User: What surface does this antibody Fv cover on its target, a DUF4287 domain-containing protein from Paenibacillus?

Target: MANTEEPRSYESRDIQVLSSIKPSEWTAIELKYHHKSMSELAPWLNEQGTYMHGQIIQEIERRGGLTL

Starting Fv: VH: QVQLPESGPRLVKPSETLSLTCSVSGESISDRLYVYTWIRQHPGKGLEWIGNIIPSVSENYSPSLKTRLTISIDTSKNQFYLRLNSATAADTAVYYCARMTIWYDEDTGELRTNQVWGQGTTVTVSS VL: DIVMTQSPLSLPVTPGEPASISCRSSQSLLDSKGYNRLDWYLQKPGQSPQLLIYLASNRESGVPDRFSGSGSGTYFTLKISRVEAEDVGVYYCMQIVQLPATFGQGTKVEIK

Computed backbone of the complex, before any changes:
Amino acid sequence: MANTEEPRSYESRDIQVLSSIKPSEWTAIELKYHHKSMSELAPWLNEQGTYMHGQIIQEIERRGGLTL
Amino acid sequence: QVQLPESGPRLVKPSETLSLTCSVSGESISDRLYVYTWIRQHPGKGLEWIGNIIPSVSENYSPSLKTRLTISIDTSKNQFYLRLNSATAADTAVYYCARMTIWYDEDTGELRTNQVWGQGTTVTVSS
Amino acid sequence: DIVMTQSPLSLPVTPGEPASISCRSSQSLLDSKGYNRLDWYLQKPGQSPQLLIYLASNRESGVPDRFSGSGSGTYFTLKISRVEAEDVGVYYCMQIVQLPATFGQGTKVEIK
């Protein structure tokens, strides 16, 4: 319980794999985790990263939203 | 335990390319949204952010170095790289690589961070 | 670029006494989510920088509670309630609200 390391969803595939497929093919867990992560990394997202984050948000909205 | 040793030539001649490697151990660089960063420190001076890479997502470069600078990654070697073309004496510095993250801890509701820095490598640009 | 200005640049201290370092930014560091994207680092002699405080006021794991950060917008303070000999080194503030990330000039804390 004293572990301060970043948690990982064990059901999420590696970002290298996910980046090569459309967010429509991502699981809900993958969408939630990466949306949260990219929101916190927003200062570091260039145009490509911002576009990718937008695609994730659009898919979440297409599915009627996810509990955050 | 995650470690980020820097390596590369300690002496670079003017006009040549300064090339450094950061070897990541204890984690996969292709796994998560990590911010792998290069920072340098000129002799007797403060810290300067050079650029970073979020694998598969984003690359960012300091505007003052952008025309000479490339940051790249090789996921099969678990390494990321700094290449700075047309080196000058002004590029003499200690170079650090660092892994910078921030995430939301669902259990506590808090934002958390975990940074790991390399030990630094001194590069001298001189005839 | 956001300019980060630290004061003082040199801070001689006596062990056991408090210390305070300020950091001013040329633009607000408050992001759209209400976080101040300001970090504090310590670089001890001969070592790599280490994160002390993130998001203006949160201590990194393992950082003693004598270190505290405060401030918002364009003015931030790092305080050490009782300086110890191991606290000597150069302290840097850094913003990550917009690129390029920028550091203050550093504040050298040393035993007088």

Reply: It covers the target's N-terminal loop, the area around Ile15 and Gln16, and a largely helical stretch from Lys32 to Met52, including Met38, Glu40, Trp44 and Asn46. Numbering is sequential along each chain. All structures and binding changes here are computed, reflecting how a structure prediction model rates each variant's interface. Each variant is compared with the incumbent, the best design so far.

User: Heavy-chain Ser30 in CDR-H1 hydrogen-bonds backbone to backbone with target Ile15 and rests against Gln16. What does p.Ser30Asp do?

Reply: Predicted affinity falls sharply, and no reliable pose emerges. The added negative charge may be repelled by target Asp14.

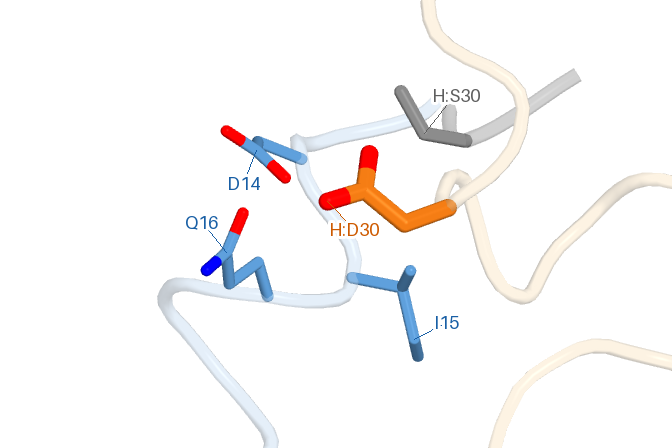
Heavy-chain p.Ser30Asp near target Asp14, Ile15 and Gln16, with the old side chain gray, the new orange and the target blue. Here and below, any dashes link polar atoms that lie close in one sampled model; the text follows the consensus of the predictions, so the two can differ.

User: What about heavy-chain p.Leu33Phe, p.Tyr104Arg and p.Leu111Phe together? Leu33 nestles among target Ile15, His34, Ser37 and Met38; in CDR-H3, Tyr104 touches target Lys36 and Leu111 touches Glu40.

Reply: This is a poorer predicted binder, with uncertain placement. Phenylalanine might crowd Leu33's pocket, or arginine repel Lys36, but the effects cannot be separated.

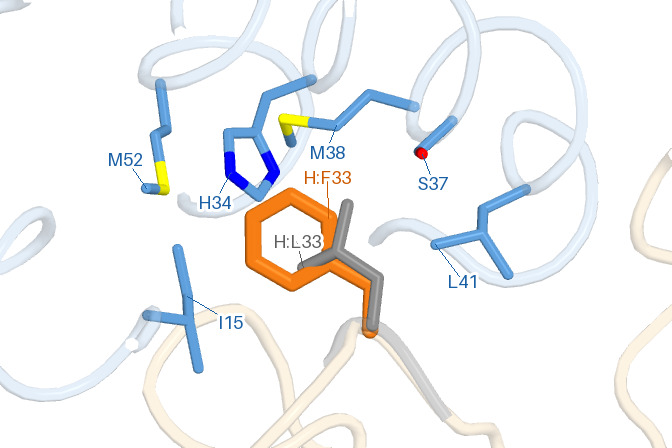
Heavy-chain p.Leu33Phe among target Ile15, His34, Ser37 and Met38.

User: Heavy-chain Ser58 in CDR-H2 hydrogen-bonds to target Asn46, including its backbone. How does p.Ser58Phe fare?

Reply: It is predicted to be deleterious, and the model cannot settle on a pose. A bulky ring lacking serine's hydroxyl probably suits this polar spot badly.

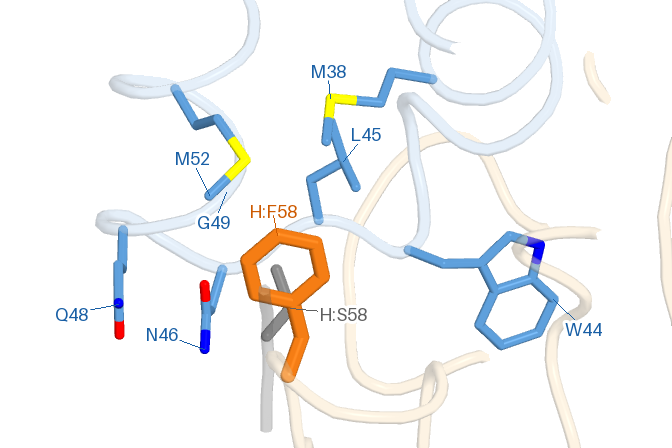
Heavy-chain p.Ser58Phe near target Leu45 and Asn46.

User: Suppose heavy-chain p.Leu33Ala joins light-chain p.Lys33Arg and p.Val97Tyr. Leu33 occupies that pocket, Lys33 forms a salt bridge with target Glu40, and Val97 grazes target Pro43.

Reply: The combination is predicted to destabilize the complex greatly, leaving no dependable pose. Alanine may underfill the pocket, though either light-chain mutation could be responsible.

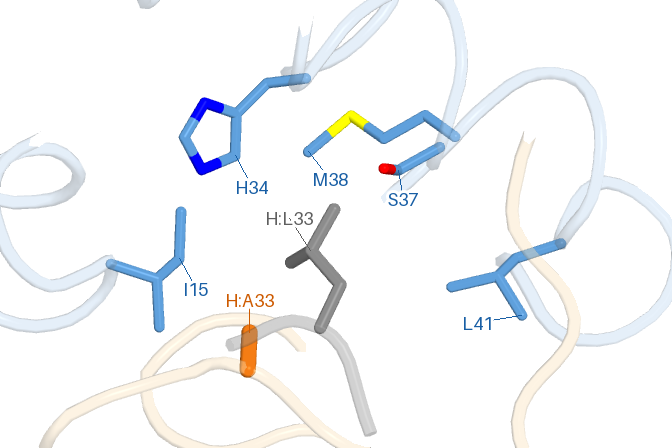
Heavy-chain p.Leu33Ala, overlaid on the incumbent's pose, near target Ile15, His34 and Met38.

User: And heavy-chain p.Asp31Thr, p.Arg32His and p.Ser58Arg? Asp31 pairs with target Arg8, Arg32 pairs with target Glu6 and bonds to that loop's backbone, and Ser58 holds Asn46.

Reply: The variant is a much poorer predicted binder, and its contacts cannot be trusted. Losing salt bridges and enlarging position 58 are both plausible causes.

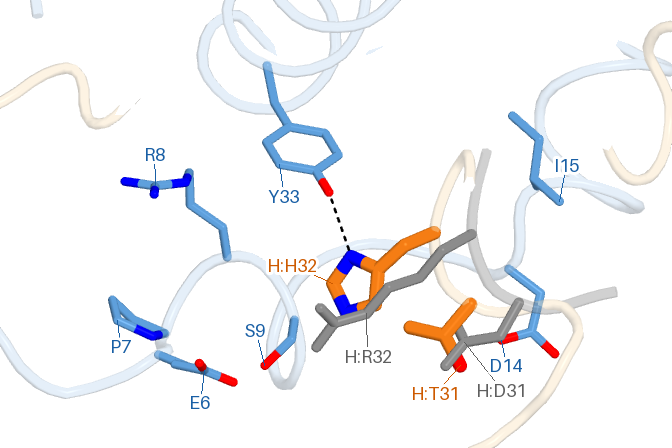
Heavy-chain p.Arg32His and p.Asp31Thr near target Glu6, Arg8 and Asp14.

User: Take heavy-chain p.Arg32Gln and p.Glu106Arg with light-chain p.Val97Leu. Arg32 pairs with target Glu6, Glu106 with target Lys32, and Val97 brushes Pro43.

Reply: Predicted affinity falls steeply, without a credible pose. Disrupted charge pairing may explain it, but no mutation is isolated. The starting design remains the incumbent.

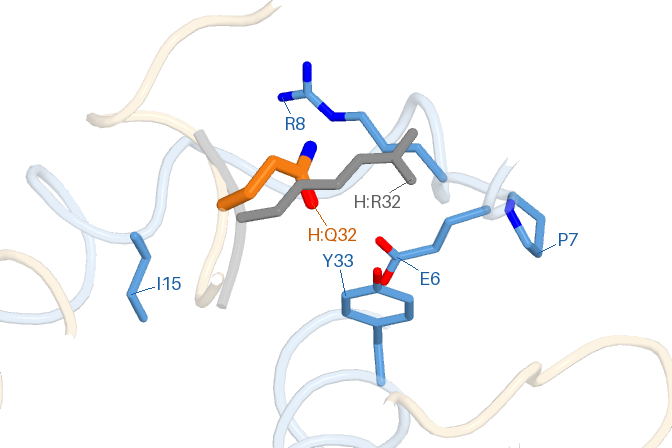
Heavy-chain p.Arg32Gln, overlaid on the incumbent's pose, near target Glu6, Pro7 and Arg8.

User: Heavy-chain Glu59 in CDR-H2 bonds to target Asn46 through its own backbone. What of p.Glu59Thr?

Reply: It is predicted to be beneficial and is carried forward. Thr59 keeps that bond, while heavy-chain Val57 loses touch with target Met52. These contacts do not explain the gain.

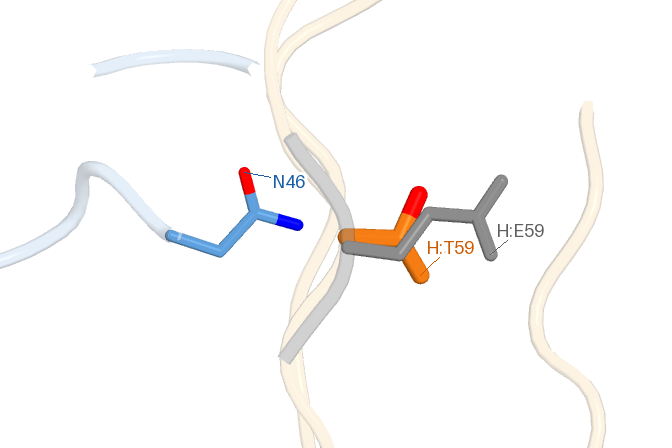
Heavy-chain p.Glu59Thr beside target Asn46.

User: Heavy-chain Val35 in CDR-H1 lies against target Trp44. What happens with p.Val35Asn?

Reply: It is predicted to be strongly deleterious, and the docking becomes uncertain. A polar amide is probably a poor substitute for hydrocarbon against the indole ring.

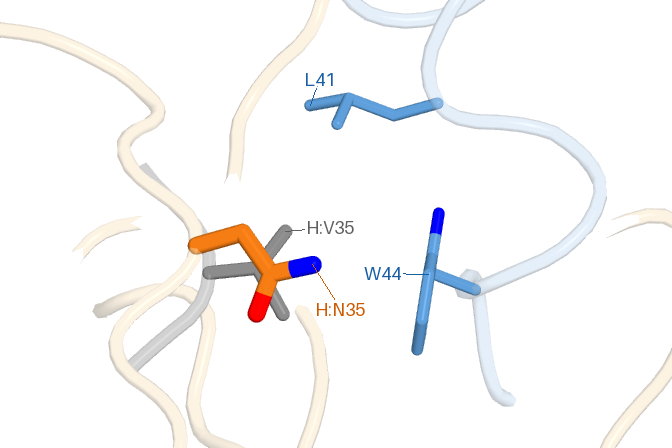
Heavy-chain p.Val35Asn near target Leu41 and Trp44.

User: Heavy-chain Asp31 forms a salt bridge with target Arg8 and sits near the like-charged Asp14. How about p.Asp31Glu?

Reply: Predicted affinity rises, making this the incumbent. Glu31 loses the salt bridge but leans on Asp14, despite their shared charge, and bonds backbone to backbone with target Ile15. Heavy-chain Ser30 gains a similar bond with target Gln16. The longer side chain may let the loop sit better.

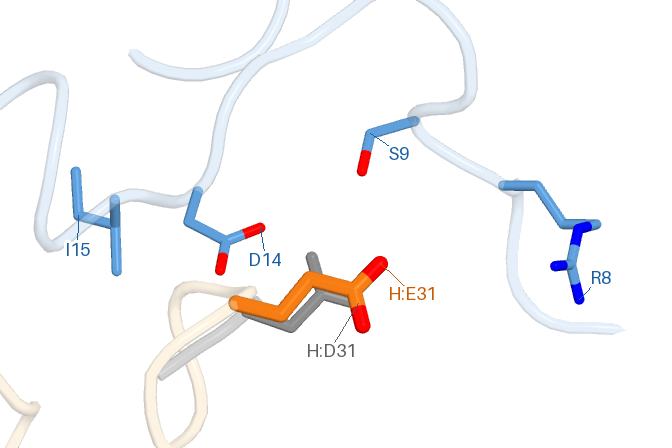
Heavy-chain p.Asp31Glu near target Arg8, Asp14 and Ile15.

User: Heavy-chain Val57 in CDR-H2 contacts target Ile15, Met38 and Met52, and its backbone bonds to Gln48 and Gly49. What does p.Val57Thr do?

Reply: It yields a far poorer predicted binder. Thr57 keeps Gly49 and Met52 but loses Ile15, Met38 and Gln48. Threonine has nearly valine's shape, so the likely problem is a hydroxyl in a hydrophobic pocket.

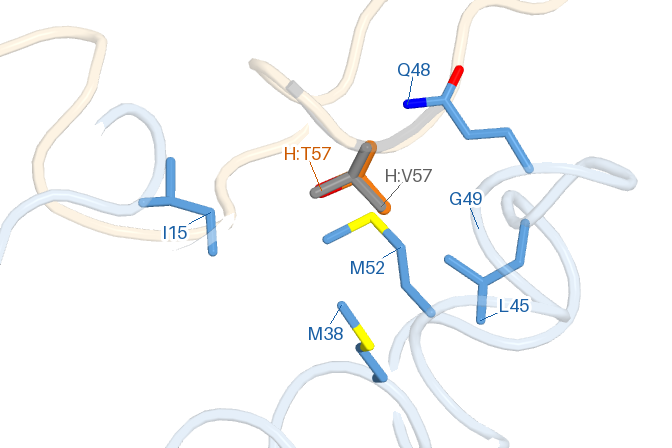
Heavy-chain p.Val57Thr among target Ile15, Met38, Gly49 and Met52.

User: Consider heavy-chain p.Ser30Gln, p.Ser56Tyr and p.Met100Phe. Ser30 touches target Gln16, Ser56's backbone bonds to target Gln48, and Met100 in CDR-H3 has no consistent target contact.

Reply: Together they are predicted to stabilize the complex, and all are retained. Gln30 hydrogen-bonds to target Asp14, Tyr56 covers Ile15 and Gln16 and bonds to the latter, and Phe100 reaches Trp44. The larger side chains probably fill unused space, though this variant cannot apportion credit.

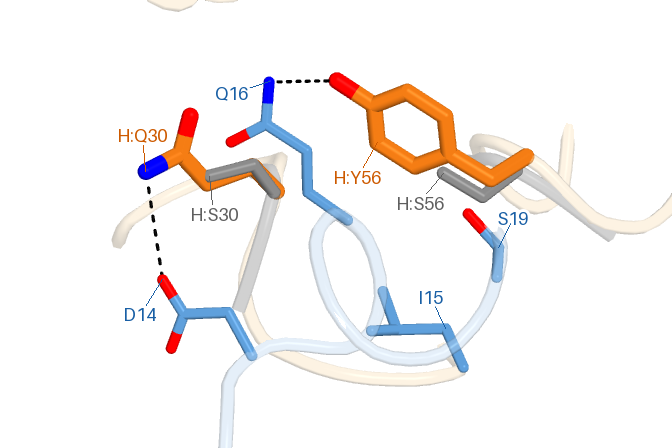
Heavy-chain p.Ser56Tyr and p.Ser30Gln near target Asp14, Ile15 and Gln16.

User: What if heavy-chain p.Tyr56Ser alone reverts the tyrosine lying over target Ile15 and Gln16?

Reply: Predicted affinity falls. Serine only skims those residues, which suggests that the tyrosine's ring and hydrogen bond contribute in their own right. Tyr56 stays.

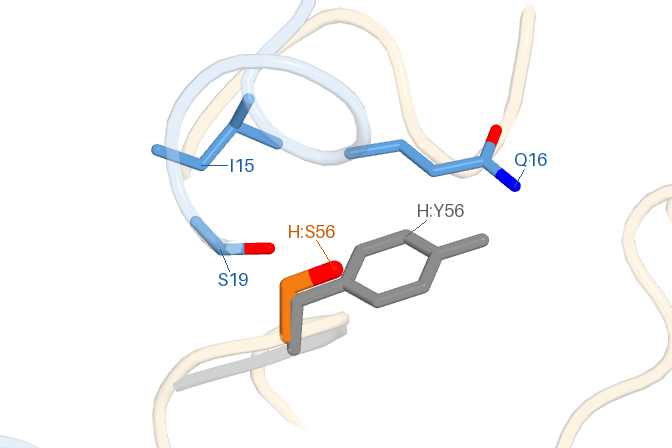
Heavy-chain p.Tyr56Ser near target Ile15, Gln16 and Ser19.

User: Heavy-chain Phe100 rests on target Trp44. And p.Phe100Tyr?

Reply: It is predicted to be neutral, so Phe100 remains. Tyrosine meets Trp44 too, and its hydroxyl apparently adds little.

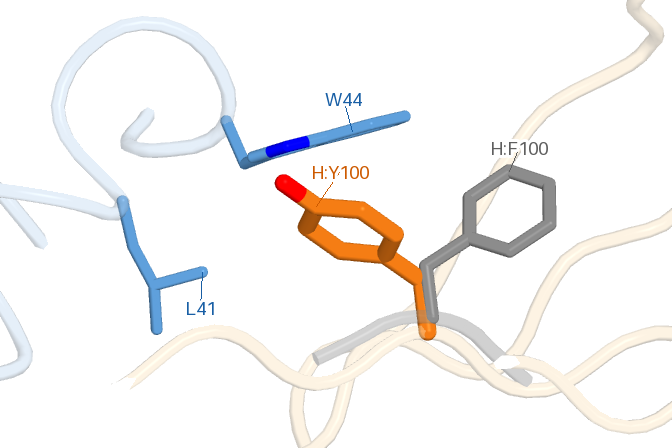
Heavy-chain p.Phe100Tyr near target Leu41 and Trp44.

User: Heavy-chain Ile102 in CDR-H3 presses against target Glu40 and Leu41. How does p.Ile102Ser compare?

Reply: It is a better predicted binder and becomes the incumbent. Ser102 touches only Glu40. Elsewhere, heavy-chain Arg32 gains a salt bridge with target Glu5 and heavy-chain Glu31 a backbone bond to target Arg8, while heavy-chain Gln30 lets go of Ile15 and Gln16. A small polar residue may suit the charged Glu40 and let the interface resettle.

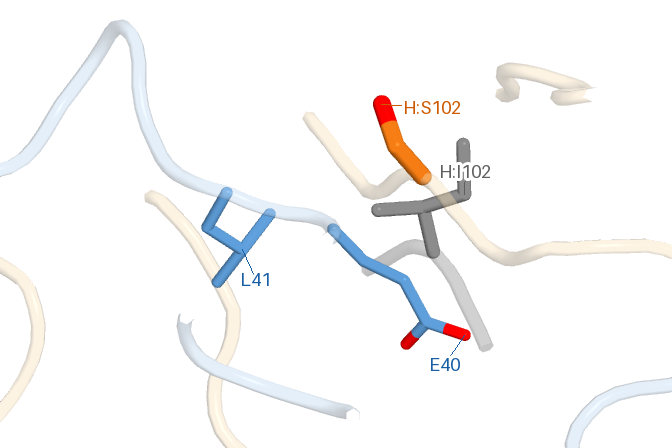
Heavy-chain p.Ile102Ser beside target Glu40 and Leu41.

User: Heavy-chain Ser58 now touches target Leu45 as well as bonding to Asn46. What about p.Ser58Glu?

Reply: It is predicted to destabilize the complex. Glu58 bonds to the target backbone from Asn46 to Gly49, but heavy-chain Tyr56, Val57 and Thr59 lose their own backbone bonds to that stretch. A larger residue probably displaces the loop, consistent with the phenylalanine and arginine variants.

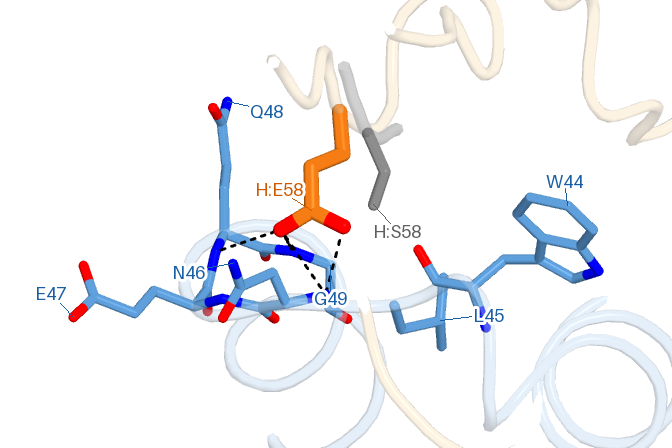
Heavy-chain p.Ser58Glu along target Leu45 to Gly49.

User: Heavy-chain Pro55 in CDR-H2 makes only glancing contact with target Ile15. What does p.Pro55Gly do?

Reply: Predicted affinity falls dramatically. Glycine's contact is just as faint, but, amid some new contacts elsewhere, heavy-chain Val57 loses target Ile15, Ser58 loses Leu45, and Arg32 loses its salt bridge with Glu5. Proline's rigidity probably holds the loop in shape.

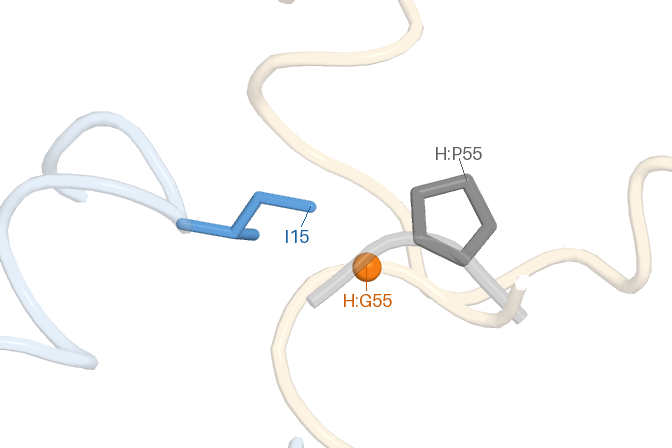
Heavy-chain p.Pro55Gly near target Ile15.

User: Heavy-chain Asn60 in CDR-H2 hydrogen-bonds to the backbone of target Trp44. And p.Asn60Phe?

Reply: Predicted affinity is essentially unchanged, so Asn60 stays. Phe60 merely brushes target Asn46, but heavy-chain Ser58 picks up a bond to Trp44's backbone, perhaps compensating.

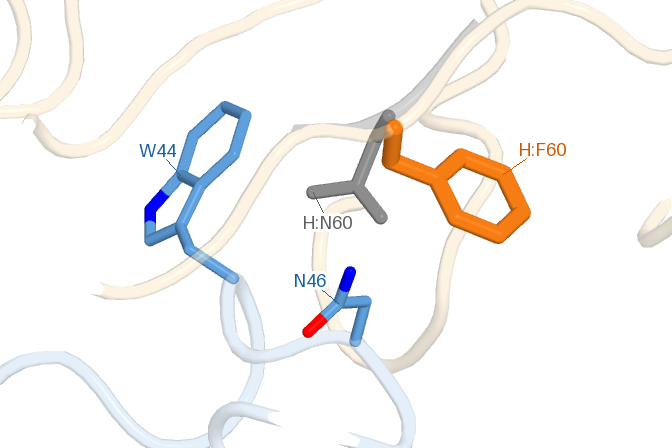
Heavy-chain p.Asn60Phe near target Trp44 and Asn46.

User: Which design comes out best?

Reply: The one carrying heavy-chain p.Ser30Gln, p.Asp31Glu, p.Ser56Tyr, p.Glu59Thr, p.Met100Phe and p.Ile102Ser, with the light chain unchanged. It is a far better predicted binder than the start, and its interface is confidently modelled.

Final Fv: VH: QVQLPESGPRLVKPSETLSLTCSVSGESIQERLYVYTWIRQHPGKGLEWIGNIIPYVSTNYSPSLKTRLTISIDTSKNQFYLRLNSATAADTAVYYCARFTSWYDEDTGELRTNQVWGQGTTVTVSS VL: DIVMTQSPLSLPVTPGEPASISCRSSQSLLDSKGYNRLDWYLQKPGQSPQLLIYLASNRESGVPDRFSGSGSGTYFTLKISRVEAEDVGVYYCMQIVQLPATFGQGTKVEIK

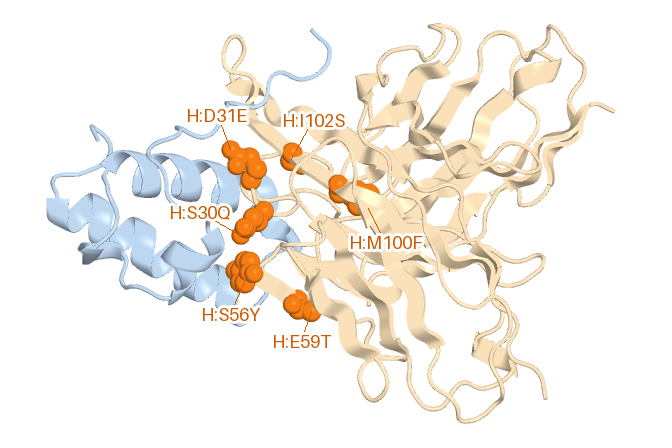
The final complex, with the target pale blue, the binder pale orange and side chains that differ from the start as orange spheres.

User: So what does this target want from a binder?

Reply: The predictions favor nonpolar company for target Trp44: heavy-chain Val35, Ile54 and Phe100 (or tyrosine there), with light-chain Ile96 and Leu99. Target Ile15 and Met38 take aliphatic heavy-chain Val57 and Leu33, while heavy-chain Tyr56 covers Ile15 and Gln16. Rigid heavy-chain Pro55 appears to support that loop, and small Ser58 bonds to target Asn46.

At the polar edges, they favor heavy-chain Glu31, Thr59 and Ser102, with Arg32 facing target Glu5. The case for Leu33 and Arg32 is less certain, since they change only alongside other residues.

They disfavor, in the heavy chain, aspartate at 30, polar replacements at 35 or 57, glycine at 55, serine at 56 and larger side chains at 58.